The binder in this worked example covers a mostly greasy face of its target, putative pterin-4-alpha-carbinolamine dehydratase. Exposed strands supply aromatic and aliphatic side chains ringed by charged ones, and a neighboring helix adds more aromatic surface. Everything said here about structure and binding comes from computational prediction, and nothing was measured in the laboratory.

Target sequence: MAVPELTDAERGALLAAHPQWSLAREGRAIERKFAFADFSEAWGFMNRVALLAEAHDHHPEWFNVYNRVEITLTTHDANPEQRGGLSARDAKMAAAIDALLG

Starting design, a three-helix minibinder: RSFSEENNEFADNLKKRIDEIKENPEKYTKEELEKFKDEQIKKFEELLDKHGFSEKEKKLPLAALRATMKGFIKYVLKAQ

In silico complex, binder last:
């Protein structure tokens, strides 16, 4: 299925709606950093994100060291020649991930 | 120094190095990436040992770091 890349206006709206996410990869990804009290909290969060990823059929890239988690969202099929771009799928995942904390 | 301070330093340094490698993926062989992974896992285990983590307490944090490093290597090799 074709996945349209966000326009500049849509990307701006995404960042305004989800201000704890920042641009990465020259605007082709968004990234958020998390720090938890300990590994148990980080692990629980990561497992909840994994369930969201399965439900959305959209899997993040992530980084974990003990209590530290970083999540990067991008959609390969939105810009396959540059290893991904931002799409509505990334916006949906960012909202769902933020809601886990909320 | 506290565990929290050393853990943050380790995590920051690792992330910086991972990001640098992702920007120039063709520069690295699979063998070099696997060696880098093994070195980082060993360094993290030594950090946990230094701060008194038991074998039971180390098991999942080390597995999670290994998974992080495996995903990173897969990404870099695919980008080549």
């Amino acid at each position: 299925m074709a996945v349209p890349e966000l326009t500049d206006a849509e990307r701006g709206a995404l960042l305004a709606a989800h201000p704890q996410w920042s641009l990465a990869r020259e605007g082709r990804a968004i990234e958020r950093k998390f720090a938890f009290a300990d590994f148990s909290e980080a692990w629980g969060f990561m497992n909840r994100v994994a369930l969201l990823a399965e439900a959305h059929d959209h899997h993040p890239e992530w980084f974990n060291v003990y209590n530290r988690v970083e999540i990067t969202l991008t959609t390969h099929d939105a810009n396959p020649e540059q290893r991904g771009g931002l799409s509505a799928r990334d916006a949906k995942m960012a909202a769902a991930i933020d809601a886990l904390l909320g | 120094r506290s565990f929290s301070e050393e853990n943050n330093e380790f995590a920051d340094n690792l992330k910086k190095r991972i990001d640098e490698i992702k920007e120039n993926p063709e520069k690295y062989t699979k063998e070099e990436l696997e060696k880098f992974k093994d070195e980082q896992i060993k360094k993290f285990e030594e950090l946990l040992d230094k701060h008194g983590f038991s074998e039971k307490e180390k098991k999942l944090p080390l597995a999670a770091l290994r998974a992080t490093m495996k995903g990173f290597i897969k990404y870099v090799l695919k980008a080549q």

On the target, the strands present F63, V65, E31, K33, E61, R68 and E70, the helix presents F39 and W43, and Y66 and N67 lie in a loop. In the starting model, binder helix 1 laid F10, L14 and I18 over V65 and F63, while D12 paired with R68 and K15 with E31 and E70. F44 of helix 2 covered V65 and Y66. Helix 3 placed L60, P61 and A64 on F39.

The first candidate carried A11S in helix 1 and L60T and T68I in helix 3. It was a far poorer predicted binder than the starting design, which remained the parent. No reliable pose was predicted, so the new contacts are unknown. In the parent, A11 touched V65 and R68, L60 packed on F39, and the side chain of T68 hydrogen-bonded to the backbone of target N64. Isoleucine cannot make that hydrogen bond, which may have contributed, but the three swaps were not separated.

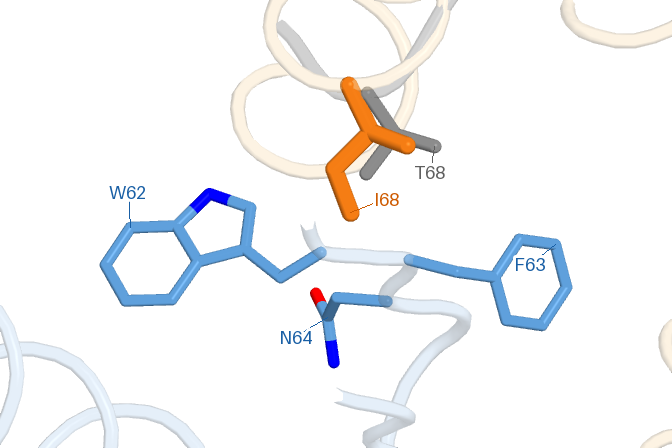
T68I on the binder, laid onto the earlier design's pose, with target residues W62, F63 and N64; the old side chain is gray, the new one orange and the target blue. Each close-up shows one of several predicted models, with close polar atoms joined by dashes; the description keeps to bonds found in a majority of the models.

The next candidate had a single swap, N8D, in helix 1. It was a better predicted binder and became the parent. N8 had hydrogen-bonded to target R68, and D8 formed a salt bridge with the same residue. The likely reason is charge: aspartate is negative and arginine positive, whereas asparagine is neutral.

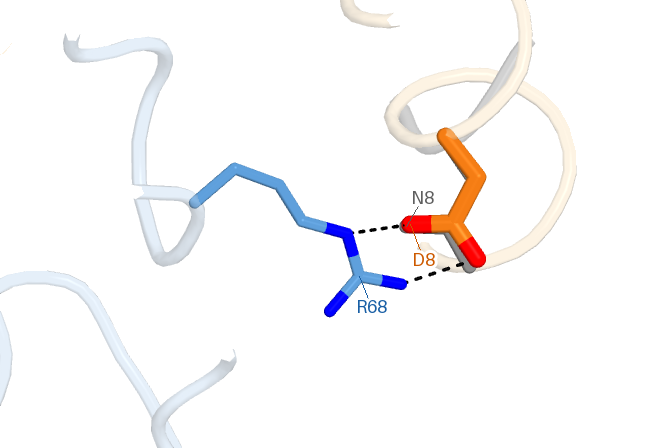
N8D on the binder, with target residue R68.

D8M, K15E and Y75F came together next, the first two in helix 1 and the last in helix 3. This candidate was far poorer as a predicted binder, and the parent stayed. Again the model gave no trustworthy pose. The parent's D8 paired with R68, its K15 with E31 and E70, and its Y75 packed on E61. K15E would have put a negative charge where the lysine had faced two acids, a plausible source of repulsion, though the other swaps may have mattered as much.

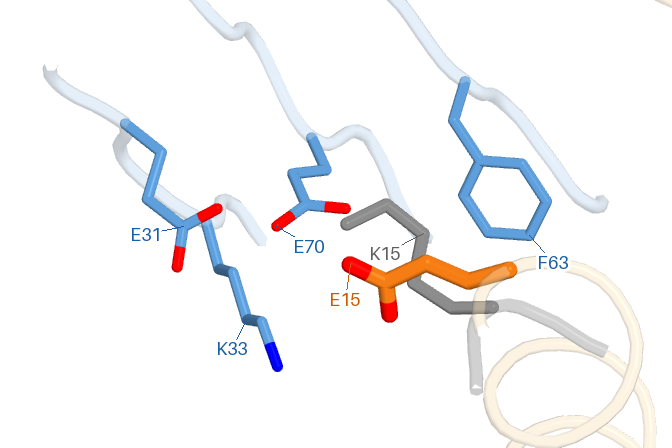
K15E on the binder, with target residues E31, K33, F63 and E70.

Three helix 3 swaps followed: A64S, T68S and K78A. The candidate was about as good a predicted binder as the parent, which was kept. S64 still packed on W43 and gained a hydrogen bond to N64, but lost A64's contact with F39. S68 kept both the packing on F63 and the hydrogen bond to the backbone of N64, as expected of another hydroxyl side chain. Position 78 had no steady contact before and only grazed R83 after. Elsewhere, K15 and K22 lost salt bridges with E31 and E61, so small gains and losses may have balanced.

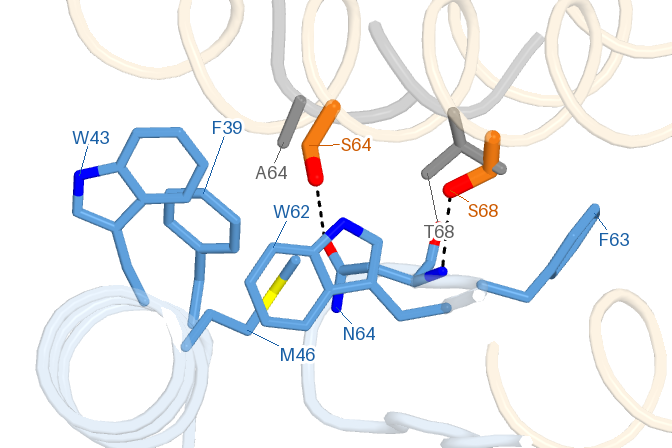
A64S and T68S on the binder, with target residues F39, W43, M46, W62, F63 and N64.

A63K, A64S and Y75R, also all in helix 3, made up the next candidate. It proved a better predicted binder and became the parent. K63 had no steady contact with the target, and neither had A63. S64 kept the packing on F39 and W43 and added a hydrogen bond to N64. R75 still packed on E61 and now formed a salt bridge with it, which an uncharged tyrosine could not do. That new pairing may explain the gain, but the swaps were not tested singly.

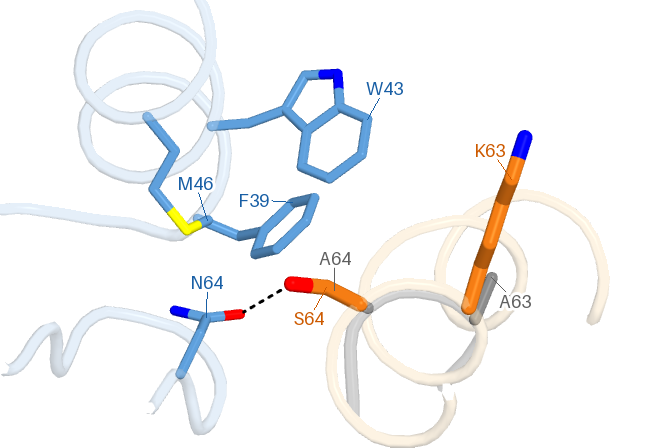
A64S and A63K on the binder, with target residues F39, W43, M46 and N64.

Next came D8N in helix 1, F44S in helix 2 and T68S in helix 3. The result was a far poorer predicted binder, and the parent was retained. N8 fell back from a salt bridge to a hydrogen bond with R68, while S68 preserved the contacts of T68. F44 had packed on V65 and Y66; S44 had no steady contact. A small polar side chain probably could not cover that greasy patch, although D8N may have shared in the loss.

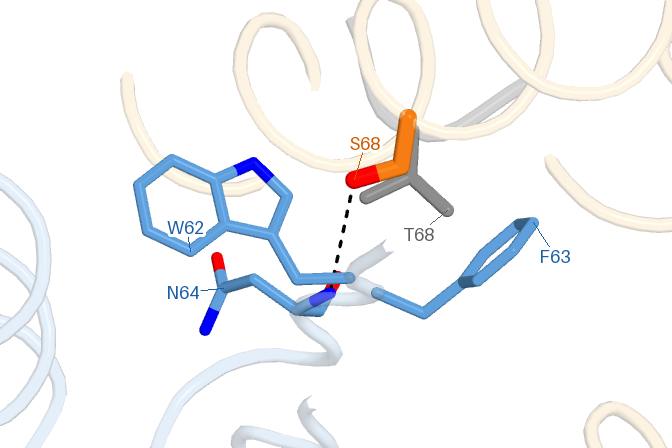
T68S on the binder, with target residues W62, F63 and N64.

The following candidate took three positions back to their starting residues: D8N, S64A and R75Y. As a predicted binder it was far poorer than the parent, which stayed in place. No dependable pose emerged. At stake were the parent's salt bridges from D8 to R68 and from R75 to E61, and the hydrogen bond from S64 to N64. Losing two charged side chains that faced opposite charges may have hurt, but the share of each swap is unknown.

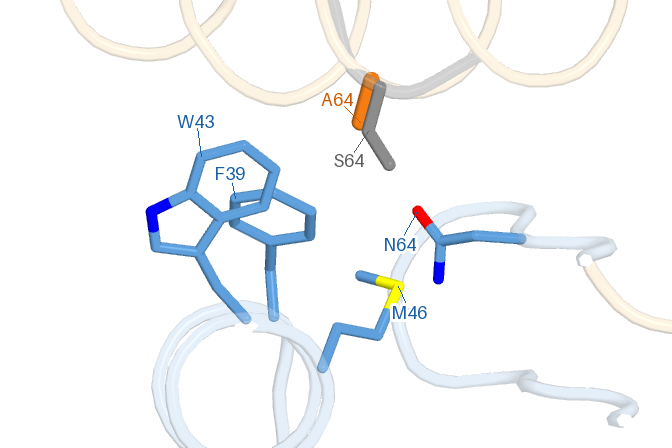
S64A on the binder, laid onto the earlier design's pose, with target residues F39, W43, M46 and N64.

N7F and D8E in helix 1 were then joined with P61L in helix 3. This too was a far poorer predicted binder, so the parent did not change. The pose was unreliable. In the parent, N7 hydrogen-bonded to N67, D8 paired with R68, and P61 packed on F39 and Y66. D8E kept the negative charge, so lost charge does not account for the result, and the contacts offer no clear explanation.

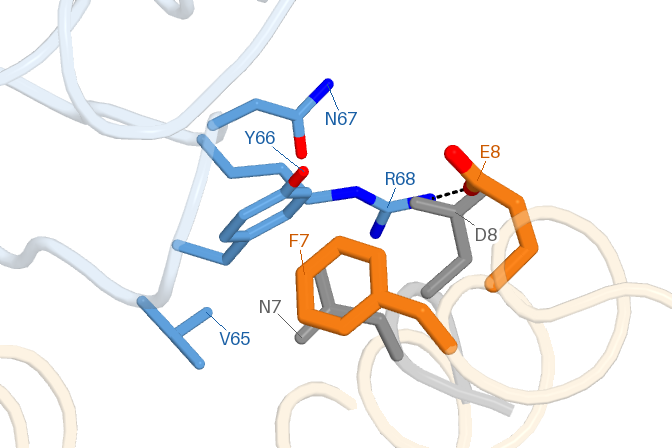
N7F and D8E on the binder, with target residues V65, Y66, N67 and R68.

K15F in helix 1 was combined with L65F and T68S in helix 3. The candidate was a better predicted binder and became the parent. F15 gave up K15's salt bridges with E31 and E70 but packed on K33, F63, V65, R68 and E70. F65 packed on F63 and V65, which L65 had only grazed, and S68 again kept both contacts of T68. The larger aromatic surface probably suited this greasy strand face, though the swaps were not separated. Nearby, D19 gained a salt bridge with K33, while A11 lost its packing on V65.

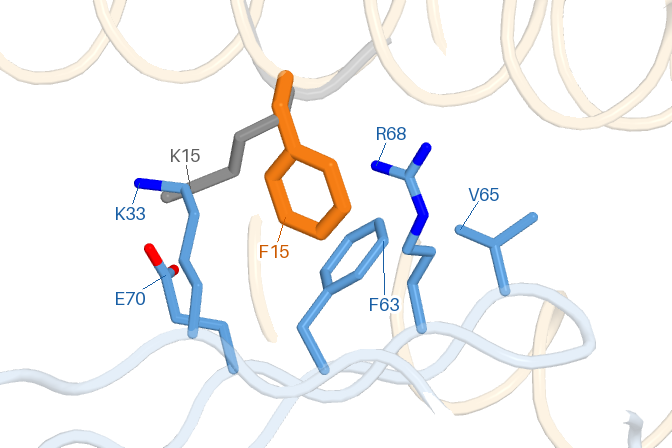
K15F on the binder, with the old binder laid onto the new pose and target residues K33, F63, V65, R68 and E70.

A single swap, F15N, revisited that helix 1 position. It gave a far poorer predicted binder, and the parent remained. No firm pose was predicted, so what N15 touched cannot be said. With only one change made, the loss belongs to this swap. Asparagine is smaller and polar, and probably could not replace the broad packing of F15.

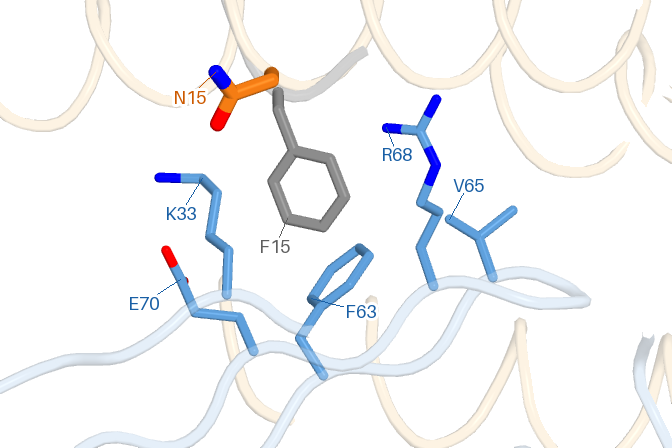
F15N on the binder, laid onto the earlier design's pose, with target residues K33, F63, V65, R68 and E70.

F15W was next tried with L60N and R75M, both in helix 3. The candidate was a far poorer predicted binder; the parent was kept. W15 touched the same target residues as F15, so its contacts do not explain the drop. N60 kept F39 but lost W43, and M75 only brushed R25 and E61 where R75 had paired with E61. Loss of that charge pairing may have contributed, alongside lost salt bridges from D19 to K33 and K22 to E31.

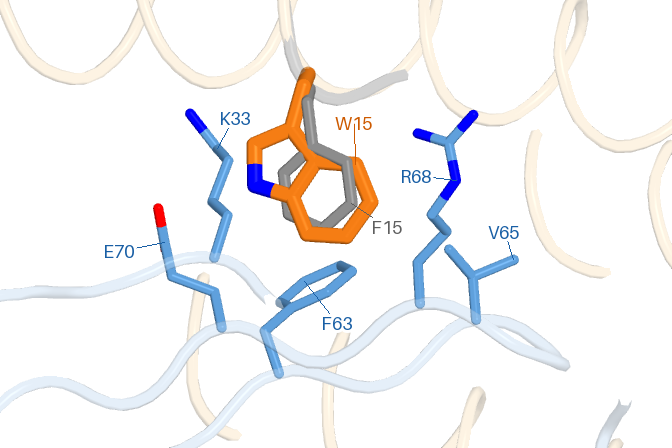
F15W on the binder, with target residues K33, F63, V65, R68 and E70.

D12S and K22R, in helix 1, were combined with K78D in helix 3. Predicted binding was far poorer, and the parent stood. S12 lost the salt bridge that D12 had made with R68. R22 still paired with E70 but no longer with E31, and D78 grazed R83 just as K78 had. The missing negative charge at position 12 is a plausible cause, but K22R cannot be excluded.

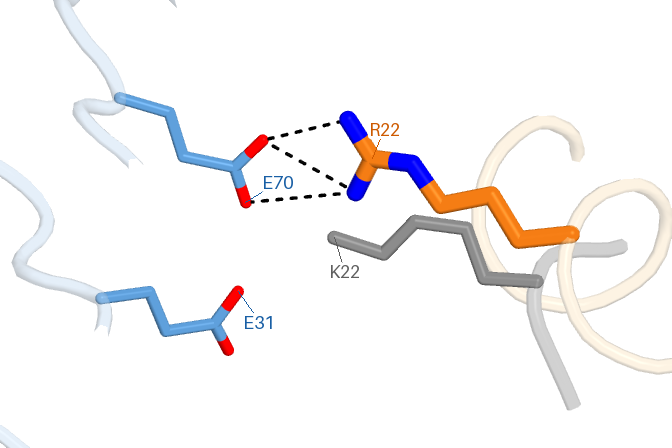
K22R on the binder, with target residues E31 and E70.

K22Q was then tested alone. It was a far poorer predicted binder than the parent, which held its place. K22 had formed salt bridges with E31 and E70; Q22 merely grazed R25. Glutamine is neutral, so the loss of charge pairing is the likeliest reason. Packing by N7 on Y66, L14 on V65 and F15 on K33 disappeared as well.

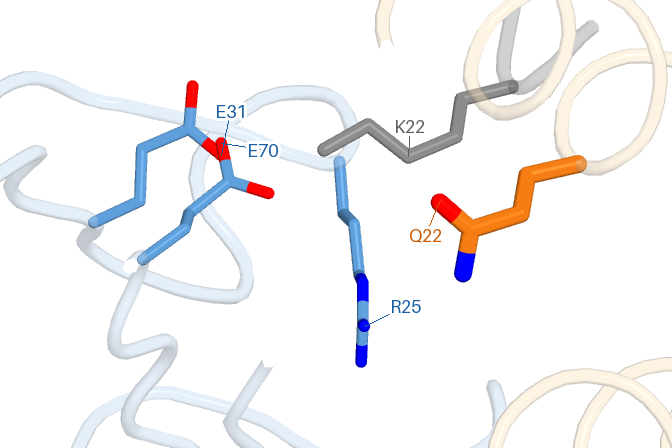
K22Q on the binder, with target residues R25, E31 and E70.

F44W in helix 2 came with K78E and A79Y near the end of helix 3. This candidate and the parent were about equal as predicted binders, and the parent was kept. W44 packed on V65 and Y66 as F44 had, consistent with one aromatic side chain standing in for another. The backbone of E78 hydrogen-bonded to R83, and Y79 packed on R25 and R83 and hydrogen-bonded to R25. Against those gains, N7 and L48 lost their packing on Y66.

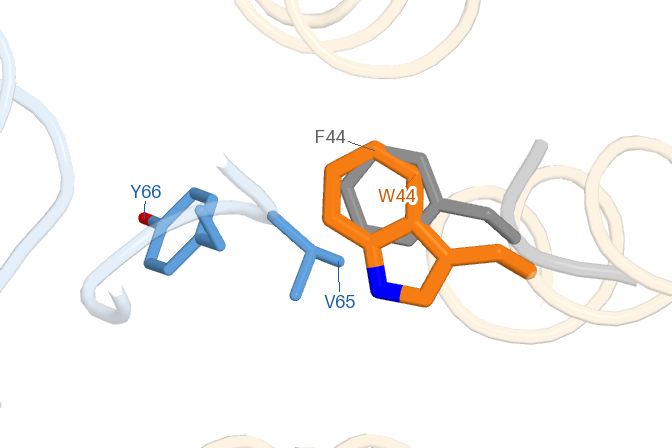
F44W on the binder, with target residues V65 and Y66.

Next, F15Y in helix 1 joined P61L and K78R in helix 3. The outcome was a far poorer predicted binder, leaving the parent unchanged. Y15 kept most of F15's packing but lost V65, perhaps because its added hydroxyl suited that greasy neighbor less well. L61 still packed on F39 and Y66, and the backbone of R78 gained a hydrogen bond to R83. With L48 also off Y66 and S64 off W43, the contacts only partly explain so large a drop.

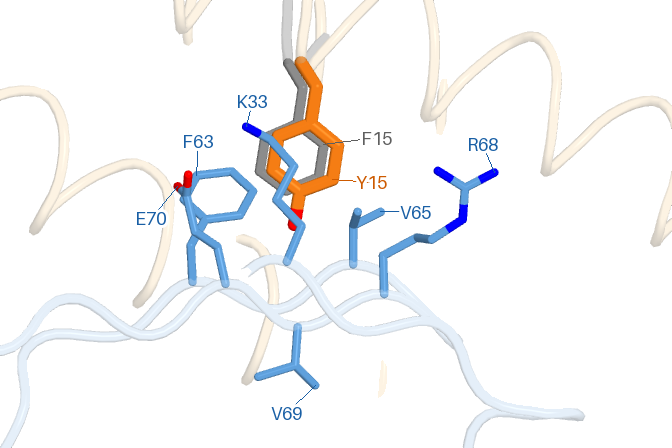
F15Y on the binder, with target residues K33, F63, V65, R68, V69 and E70.

The last candidate changed only helix 1, with D8L. It was a far poorer predicted binder, and the parent was kept. D8 had paired with R68, whereas L8 scarcely touched it. Leucine has no charge to offer an arginine, which probably accounts for the loss.

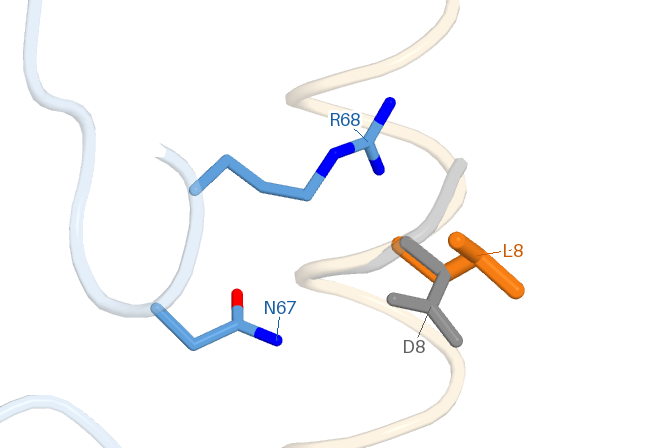
D8L on the binder, with target residues N67 and R68.

The overall best was therefore the candidate that brought in K15F, L65F and T68S on top of N8D, A63K, A64S and Y75R. It was a far better predicted binder than the starting design.

Best design: RSFSEENDEFADNLFKRIDEIKENPEKYTKEELEKFKDEQIKKFEELLDKHGFSEKEKKLPLKSFRASMKGFIKRVLKAQ

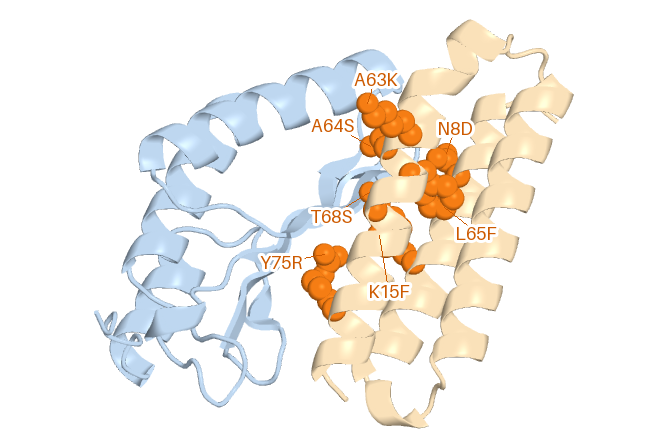
The whole final complex, with the target in pale blue, the binder in pale orange and the side chains that differ from the start as orange spheres.

Taken together, the predictions favored a binder that covered the greasy strands and matched the charges around them. The firmest lessons came from single swaps. Position 8 called for a negative side chain facing R68: aspartate improved on asparagine, and leucine was far poorer. Position 22 needed a positive one near E31 and E70, since glutamine was far poorer. Position 15 favored phenylalanine over asparagine; tryptophan and tyrosine appeared only in far poorer groups, so their own effects remain open.

Other lessons are more tentative because swaps came together. An aromatic side chain at position 44 suited V65 and Y66, with tryptophan apparently tolerated, and phenylalanine at 65 added packing on F63 and V65. Position 68 seemed to want a small hydroxyl side chain, serine or threonine, to reach the backbone of N64. Serine at 64 and arginine at 75 fitted N64 and E61, and D12 was best left to pair with R68. Leucine at 60 and proline at 61 were the safer choices beside F39. Positions 78 and 79 looked more forgiving. The swaps to avoid were those that took a matching charge away from R68, E31 or E70, or put a small polar side chain against F63, V65 or Y66.